# Side-chain replacements in a minibinder against a DUF2171 protein

The binder covers a mixed surface on a DUF2171 domain-containing protein from an Actinomycetes bacterium: a strand bearing hydrophobic side chains, the acidic loop before it, the amino terminus, and a helical stretch with the residues that follow.

Target sequence: MLIEHGWVAVGRDGAELGKVAEVVGDSGSDIFNGLSISHGLLRSKRYVPAELVGTITEGRIELDLDADSFAALDDYDESPQA

Starting minibinder, 84 residues: SSEWRVILRRILRLGDLGIVTVSAYEREEPNFTRVRVIAEFRGRTLELFAYLVSHEKIEEFKRRLESEEFAEEILRKVRRKLAQ

Folding the sequences together gives this model.
């Protein structure tokens, strides 16, 4: 299974927090340490580390975050170095 | 499976500062395998890396964990953690 941009990212309560913009990792979406999630009207991006990524199914990723915790994450505009 | 299993234990030398004990763990999930890499150094436990790995790449990834290239990544990450 390969994660694609545009997949929906949902919080603990099932509400949409944003959509996958980029899989951050070594080999496309096969091995990754985090996700860049776009959100809001301006399509701002936040980095979600793999520790906070829960169940992954086709088109849908559960994040171990509520909306307040997601809003507190750092901004992201390019892949971080390992 | 919902249980963590050890997939790697290594002892590495951190220059003149001493030894680092490294453990990697896996937990299998329906579509990905979750991997954690943890170091112990001078009584401290350091969370170094976390990965999600596709089922088709997990065996290749495990071989990479054993490589000397990855050992160097571990030592760099330990140094970063110690400087924080």
């Amino acid at each position: 299974m390969l994660i694609e941009h545009g997949w929906v990212a949902v919080g603990r309560d099932g509400a949409e927090l944003g959509k996958v913009a980029e899989v951050v990792g070594d080999s496309g979406s096969d091995i990754f340490n985090g996700l860049s999630i776009s959100h809001g009207l301006l399509r701002s991006k936040r980095y979600v580390p793999a520790e906070l990524v829960g169940t992954i199914t086709e088109g849908r990723i559960e994040l171990d975050l509520d909306a307040d915790s997601f809003a507190a994450l750092d901004d992201y505009d390019e892949s971080p170095q390992a | 499976s919902s249980e963590w299993r050890v997939i790697l234990r290594r002892i590495l030398r951190l220059g003149d500062l001493g030894i680092v004990t490294v453990s990697a763990y896996e937990r299998e999930e329906p579509n990905f395998t979750r991997v954690r890499v943890i170091a112990e150094f001078r009584g401290r436990t350091l969370e170094l890396f976390a990965y999600l790995v596709s089922h088709e790449k997990i065996e290749e990834f495990k071989r990479r964990l054993e490589s000397e290239e990855f050992a160097e990544e571990i030592l760099r990450k330990v140094r970063r953690k110690l400087a924080q």

All structures and effects on binding described here are computational judgements of a predicted interface, not measurements.

In the starting design, binder L52 and S54 form backbone hydrogen bonds with target F32 and D30, respectively, while binder V53, K57 and F61 gather around target I31. Each candidate is made from, and compared with, the best design so far, called the parent. Replacements always refer to the binder.

## F32->V

Predicted affinity with F32->V is essentially unaltered. The loop phenylalanine contacts target I3, F32 and I56, whereas valine reaches L2 and I56. Binder S54 also gains target L2, and binder N31 loses target M1. The new contacts may offset those lost, and the parent stays.

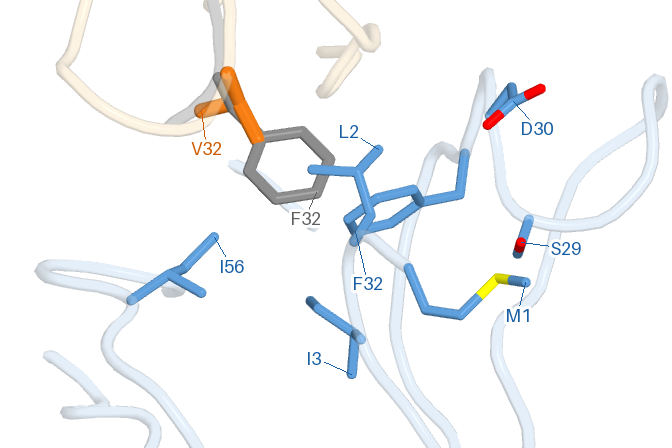
F32->V, with the old side chain in gray, the new one in orange, and target residues including L2, I3, F32 and I56 in blue. Dashes in these pictures mark polar contacts in a single prediction; the text counts only contacts that most of the models share.

## V53->E and S54->D

With V53->E and S54->D, the modelled interaction is severely undermined. The original residues lie against target I31 and D30, and the candidate cannot be placed reliably. Two new carboxylates near target D30 may be repelled, although their effects cannot be separated.

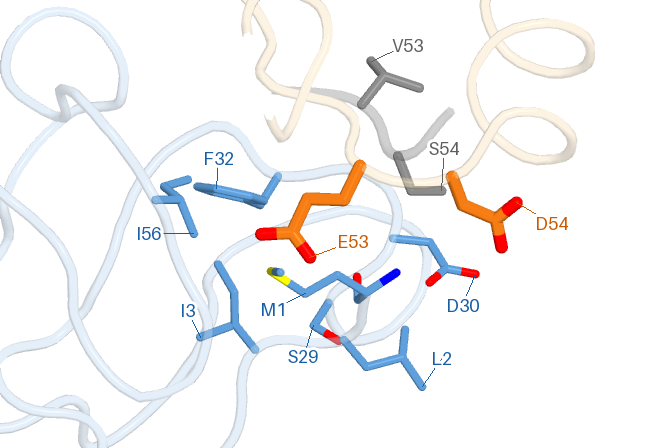
V53->E and S54->D laid onto the parent's pose, near target S29, D30 and F32.

## F61->K

The F61->K variant is predicted to lose affinity. The phenylalanine projects from a binder helix onto target I31, and with lysine no dependable complex emerges. A flexible, charged side chain is probably a poor cover for isoleucine.

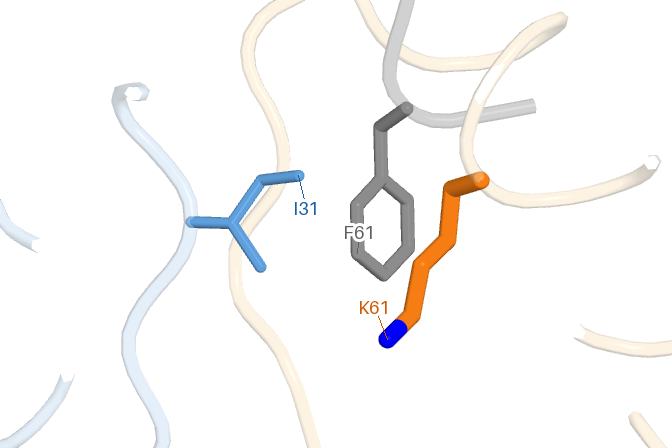
F61->K beside target I31.

## R34->L and S54->K

After R34->L and S54->K, the binder is expected to hold the target far more loosely than the parent does. Binder R34 hydrogen-bonds to the backbone of target A50 and V53, which a leucine side chain cannot do, and lysine may crowd the serine's place against target D30. Both explanations are tentative, since the candidate's position is unresolved.

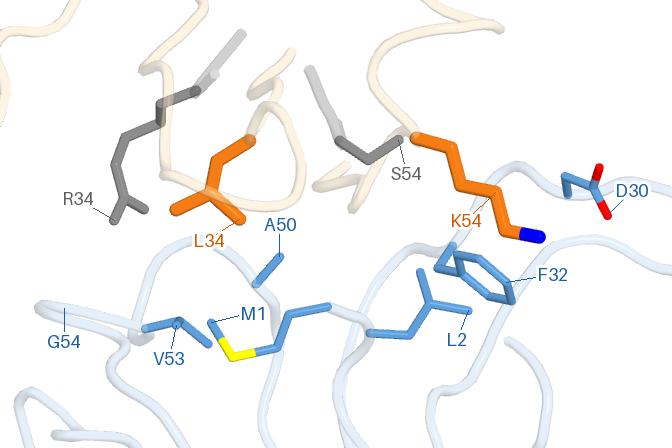
R34->L and S54->K with target D30, A50 and V53.

## F32->M and K57->E

Together, F32->M and K57->E amount to a large predicted loss for binding, with no trustworthy bound arrangement. Methionine removes the ring that meets target I3, F32 and I56, while glutamate reverses a charge lying against target D30 and I31. Because valine is tolerated at binder position 32, repulsion from D30 seems the likelier cause, though it is not tested alone.

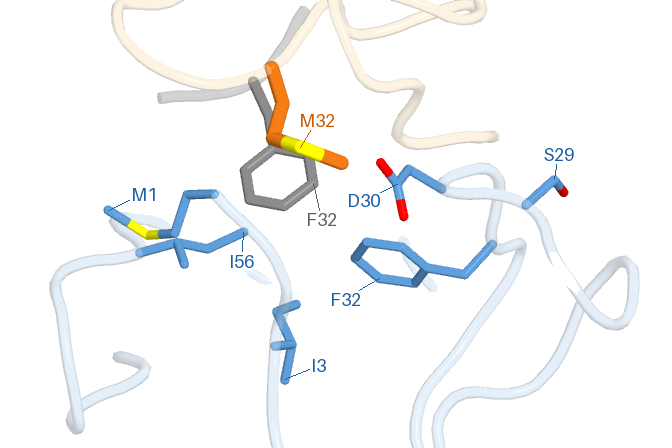
F32->M among target I3, F32 and I56.

## L52->I and E56->D

Computed affinity with L52->I and E56->D is compromised. Isoleucine keeps the backbone bond to target F32 and the packing against F32 and V53, and adds target A50. However, binder F32 loses target I3 and F32, and binder N31 loses target M1. Neither acid at binder position 56 makes a lasting contact, so suspicion falls on the isoleucine.

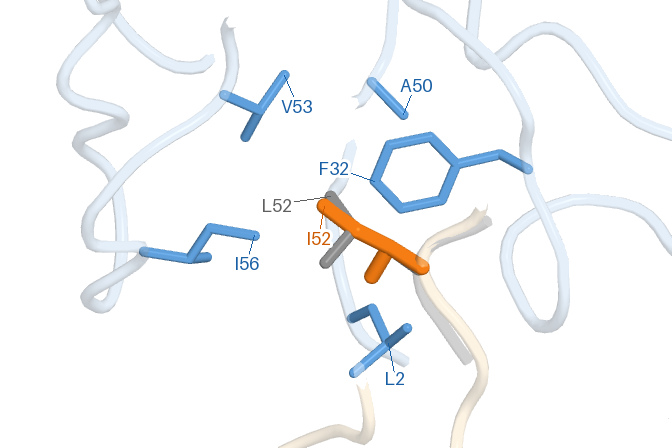
L52->I with target F32, A50 and V53.

## N31->A

Due to N31->A, the predicted interaction is reinforced, and this candidate becomes the parent. The loop asparagine touches target M1 and hydrogen-bonds to the backbone of target I56, whereas alanine keeps only the M1 contact. The contacts do not explain the gain, although a small nonpolar group may cost less to bury than an amide.

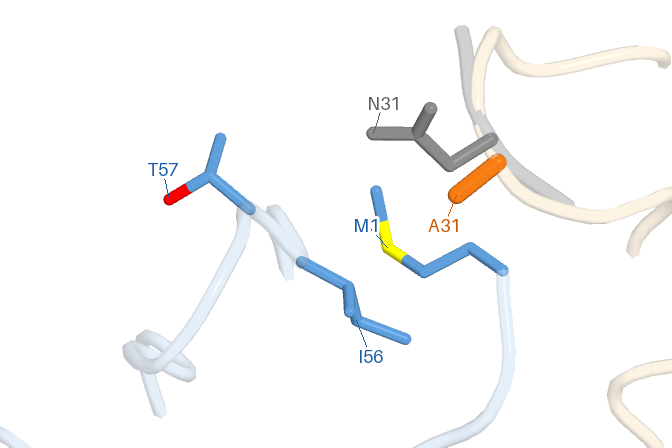
N31->A near target M1, I56 and T57.

## R34->M and L52->S

The variant carrying R34->M and L52->S loses much of its predicted affinity and has no well-defined placement. Methionine cannot reproduce the arginine's bonds to the backbone of target A50 and V53, and serine offers little of the nonpolar surface that leucine presents to target F32, A50 and V53. Either loss could be responsible.

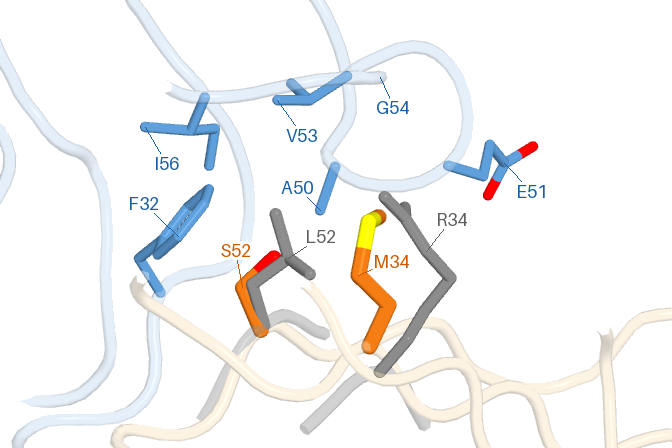
R34->M and L52->S with target F32, A50 and V53.

## L52->I

After L52->I alone, the binder is predicted to hold on more loosely than the parent does. Isoleucine retains the leucine's contacts and adds target I56, binder R34 gains a bond to the backbone of target G54, and binder R36 meets target E51. Yet binder F32 again loses target I3 and F32. Branching close to the backbone may disturb the fit, though F32->V gives up those same contacts without penalty, so they are at most a partial explanation.

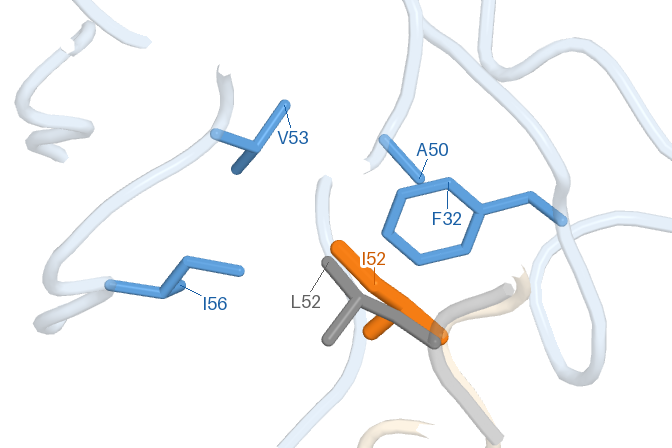
L52->I among target F32, A50, V53 and I56.

## A31->L and R34->M

A31->L with R34->M represents a large computed loss for binding. Leucine enlarges the side chain beside target M1, and methionine removes the hydrogen bonds to target A50 and V53. No reliable complex is obtained, as with the earlier candidates lacking binder R34.

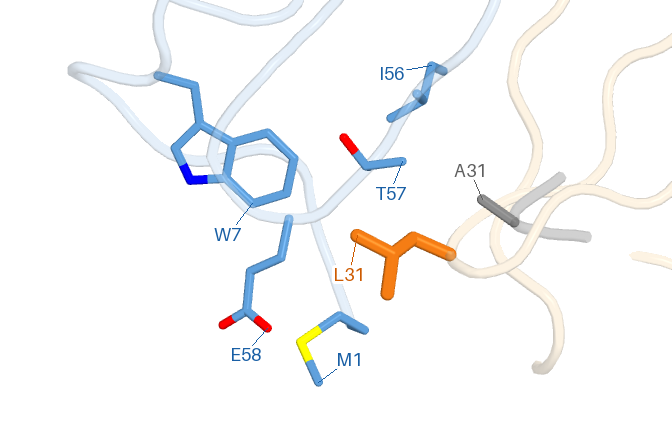
A31->L near target M1, W7 and I56.

## K57->Y

Predicted affinity with K57->Y is reduced. The helix lysine lies against target D30 and I31, while tyrosine keeps only D30. A new bond from binder R34 to the backbone of target G54 does not compensate. Lysine plausibly suits this site because it offers both a hydrocarbon stem to the isoleucine and a positive charge to the acidic loop.

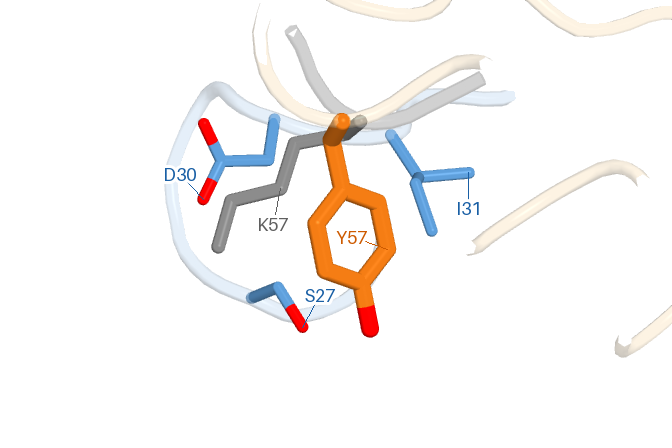
K57->Y with target S27, D30 and I31.

## A31->L and R34->A

Owing to A31->L and R34->A, the modelled interaction is greatly weakened, and its geometry becomes uncertain. Alanine cannot bridge to the backbone of target A50 and V53, and leucine again adds bulk beside target M1. Loss of the arginine is a recurring feature, but the leucine may contribute.

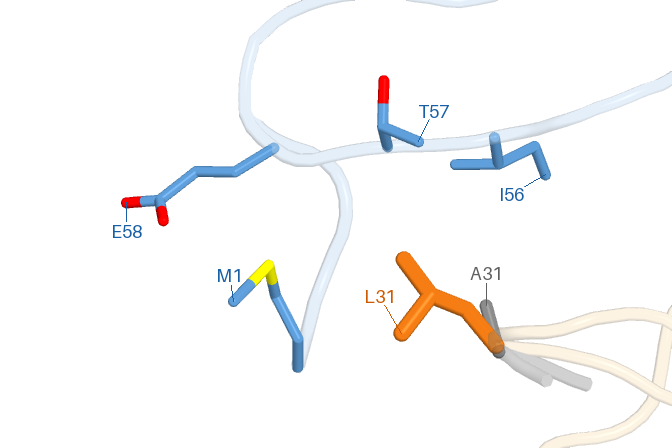
A31->L beside target M1, I56, T57 and E58.

## V53->P

The V53->P variant suffers a steep fall in predicted affinity and finds no convincing position. The valine touches target I31 and sits between binder L52 and S54, both paired with the target's backbone. Proline lacks an amide hydrogen and restricts the chain's angles, so it probably distorts this strand.

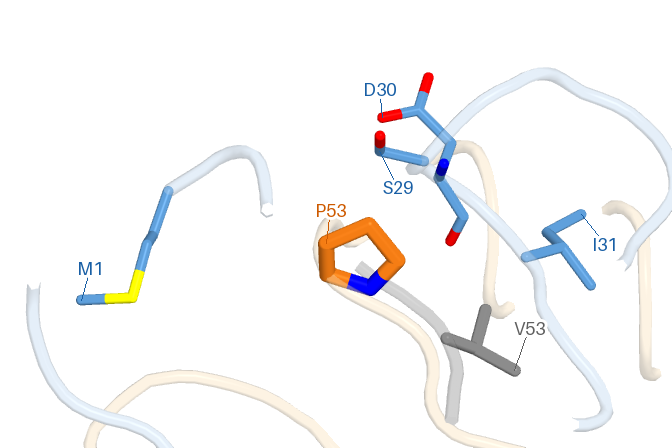
V53->P laid onto the parent's pose, near target D30 and I31.

## E47->K and V53->A

After E47->K and V53->A, the binder is expected to hold the target more tightly than the parent does, and both replacements are carried forward. Alanine preserves the valine's contact with target I31. Binder E47 has no persistent partner, whereas lysine grazes target E51, and binder K77 gains a hydrogen bond to the backbone of target A82. Better charge matching or an easier fit beside I31 could account for the gain.

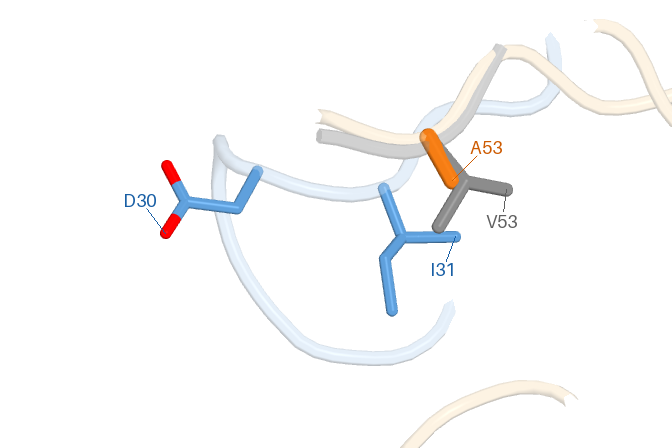
V53->A beside target D30 and I31.

## F49->I and Y51->F

Taken together, F49->I and Y51->F are a major predicted loss for binding, leaving the bound arrangement in doubt. In the parent, binder F49 only brushes target A82, and binder Y51 rests against target N33. The tyrosine hydroxyl may suit that polar neighbour, or the ring at position 49 may support the binder's fold, but these modest contacts do not explain so large an effect.

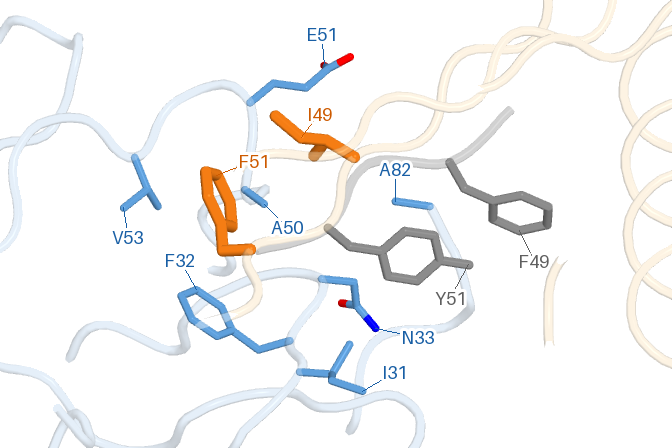
F49->I and Y51->F laid onto the parent's pose, with target N33 and A82.

## F32->Y and A50->E

Predicted affinity with F32->Y and A50->E is improved, and the candidate becomes the parent. Tyrosine keeps the ring's contacts with target I3, F32 and I56, adds L2, and hydrogen-bonds to the backbone of target I3 and S29. Glutamate retains the alanine's contact with target E51 and adds target A50, but brings like charges together. Elsewhere, binder A31 gains target I56, binder L52 loses target A50, and binder K77 loses a bond to the backbone of target Q81. The tyrosine's new bonds are an attractive explanation, although neither replacement is tested alone.

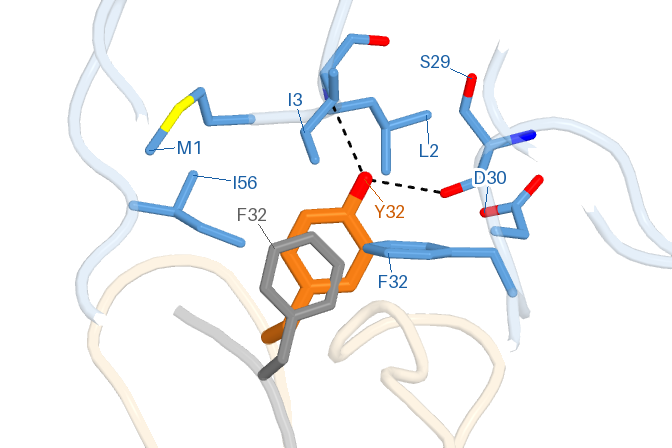
F32->Y among target L2, I3, S29, F32 and I56.

## E50->F and R64->H

Due to E50->F and R64->H, the computed interaction is badly undermined, and no credible complex results. Binder R64 forms a salt bridge with target D26 that the shorter, mostly neutral histidine is unlikely to maintain. Phenylalanine removes the like-charge pairing with target E51 but may be too bulky there. The parent is retained.

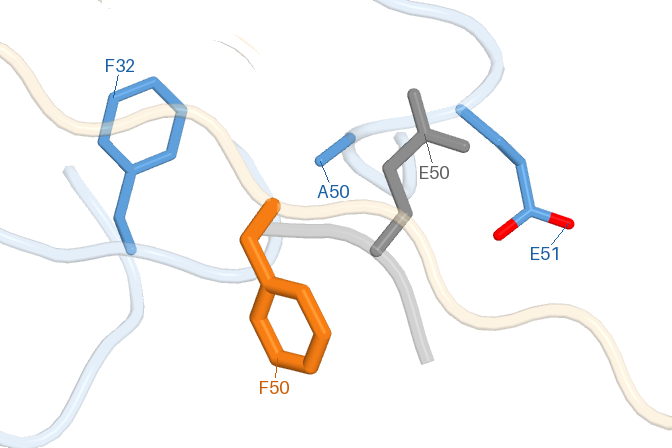
E50->F laid onto the parent's pose, near target F32, A50 and E51.

## The resulting design and the target's preferences

The best design combines N31->A, F32->Y, E47->K, A50->E and V53->A. It is predicted to bind far better than the starting design, and its interface is modelled with confidence.

Final sequence: SSEWRVILRRILRLGDLGIVTVSAYEREEPAYTRVRVIAEFRGRTLKLFEYLASHEKIEEFKRRLESEEFAEEILRKVRRKLAQ

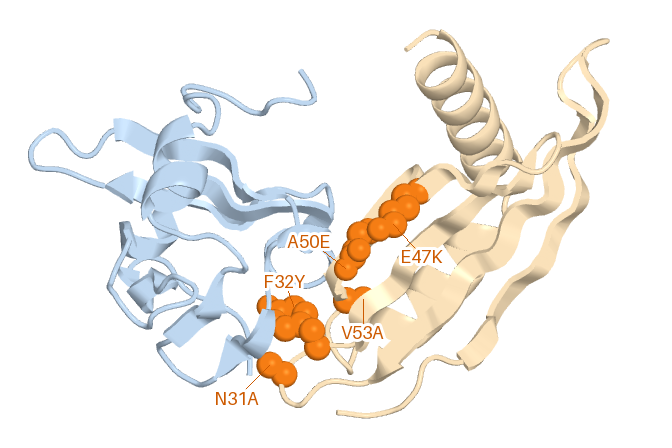
The whole final complex, with the target in pale blue, the binder in pale orange, and side chains that differ from the start as orange spheres.

The predictions favor a binder that pairs its backbone with target F32 and D30 through positions 52 and 54. Leucine is preferred to isoleucine at 52, and the serine at 54 also hydrogen-bonds to target D30. Around target I31, they favor phenylalanine at binder position 61, lysine at 57 and a small nonpolar residue at 53. In the binder loop facing the target's amino terminus, alanine is preferred to asparagine at 31.

Evidence from paired replacements is less certain. It supports a tyrosine at binder position 32 that both packs and hydrogen-bonds, arginine at 34 for the backbone of target A50 and V53, and arginine at 64 for target D26. It also supports keeping binder F49 and Y51, and is compatible with lysine at 47 and glutamate at 50.

The predictions disfavor proline at binder position 53, lysine at 61 and tyrosine at 57, and probably also acids at 53, 54 or 57, close to the target's acidic loop. Additional contacts alone are a poor guide, since L52->I makes new ones and lowers predicted affinity, while N31->A gives up a hydrogen bond and raises it.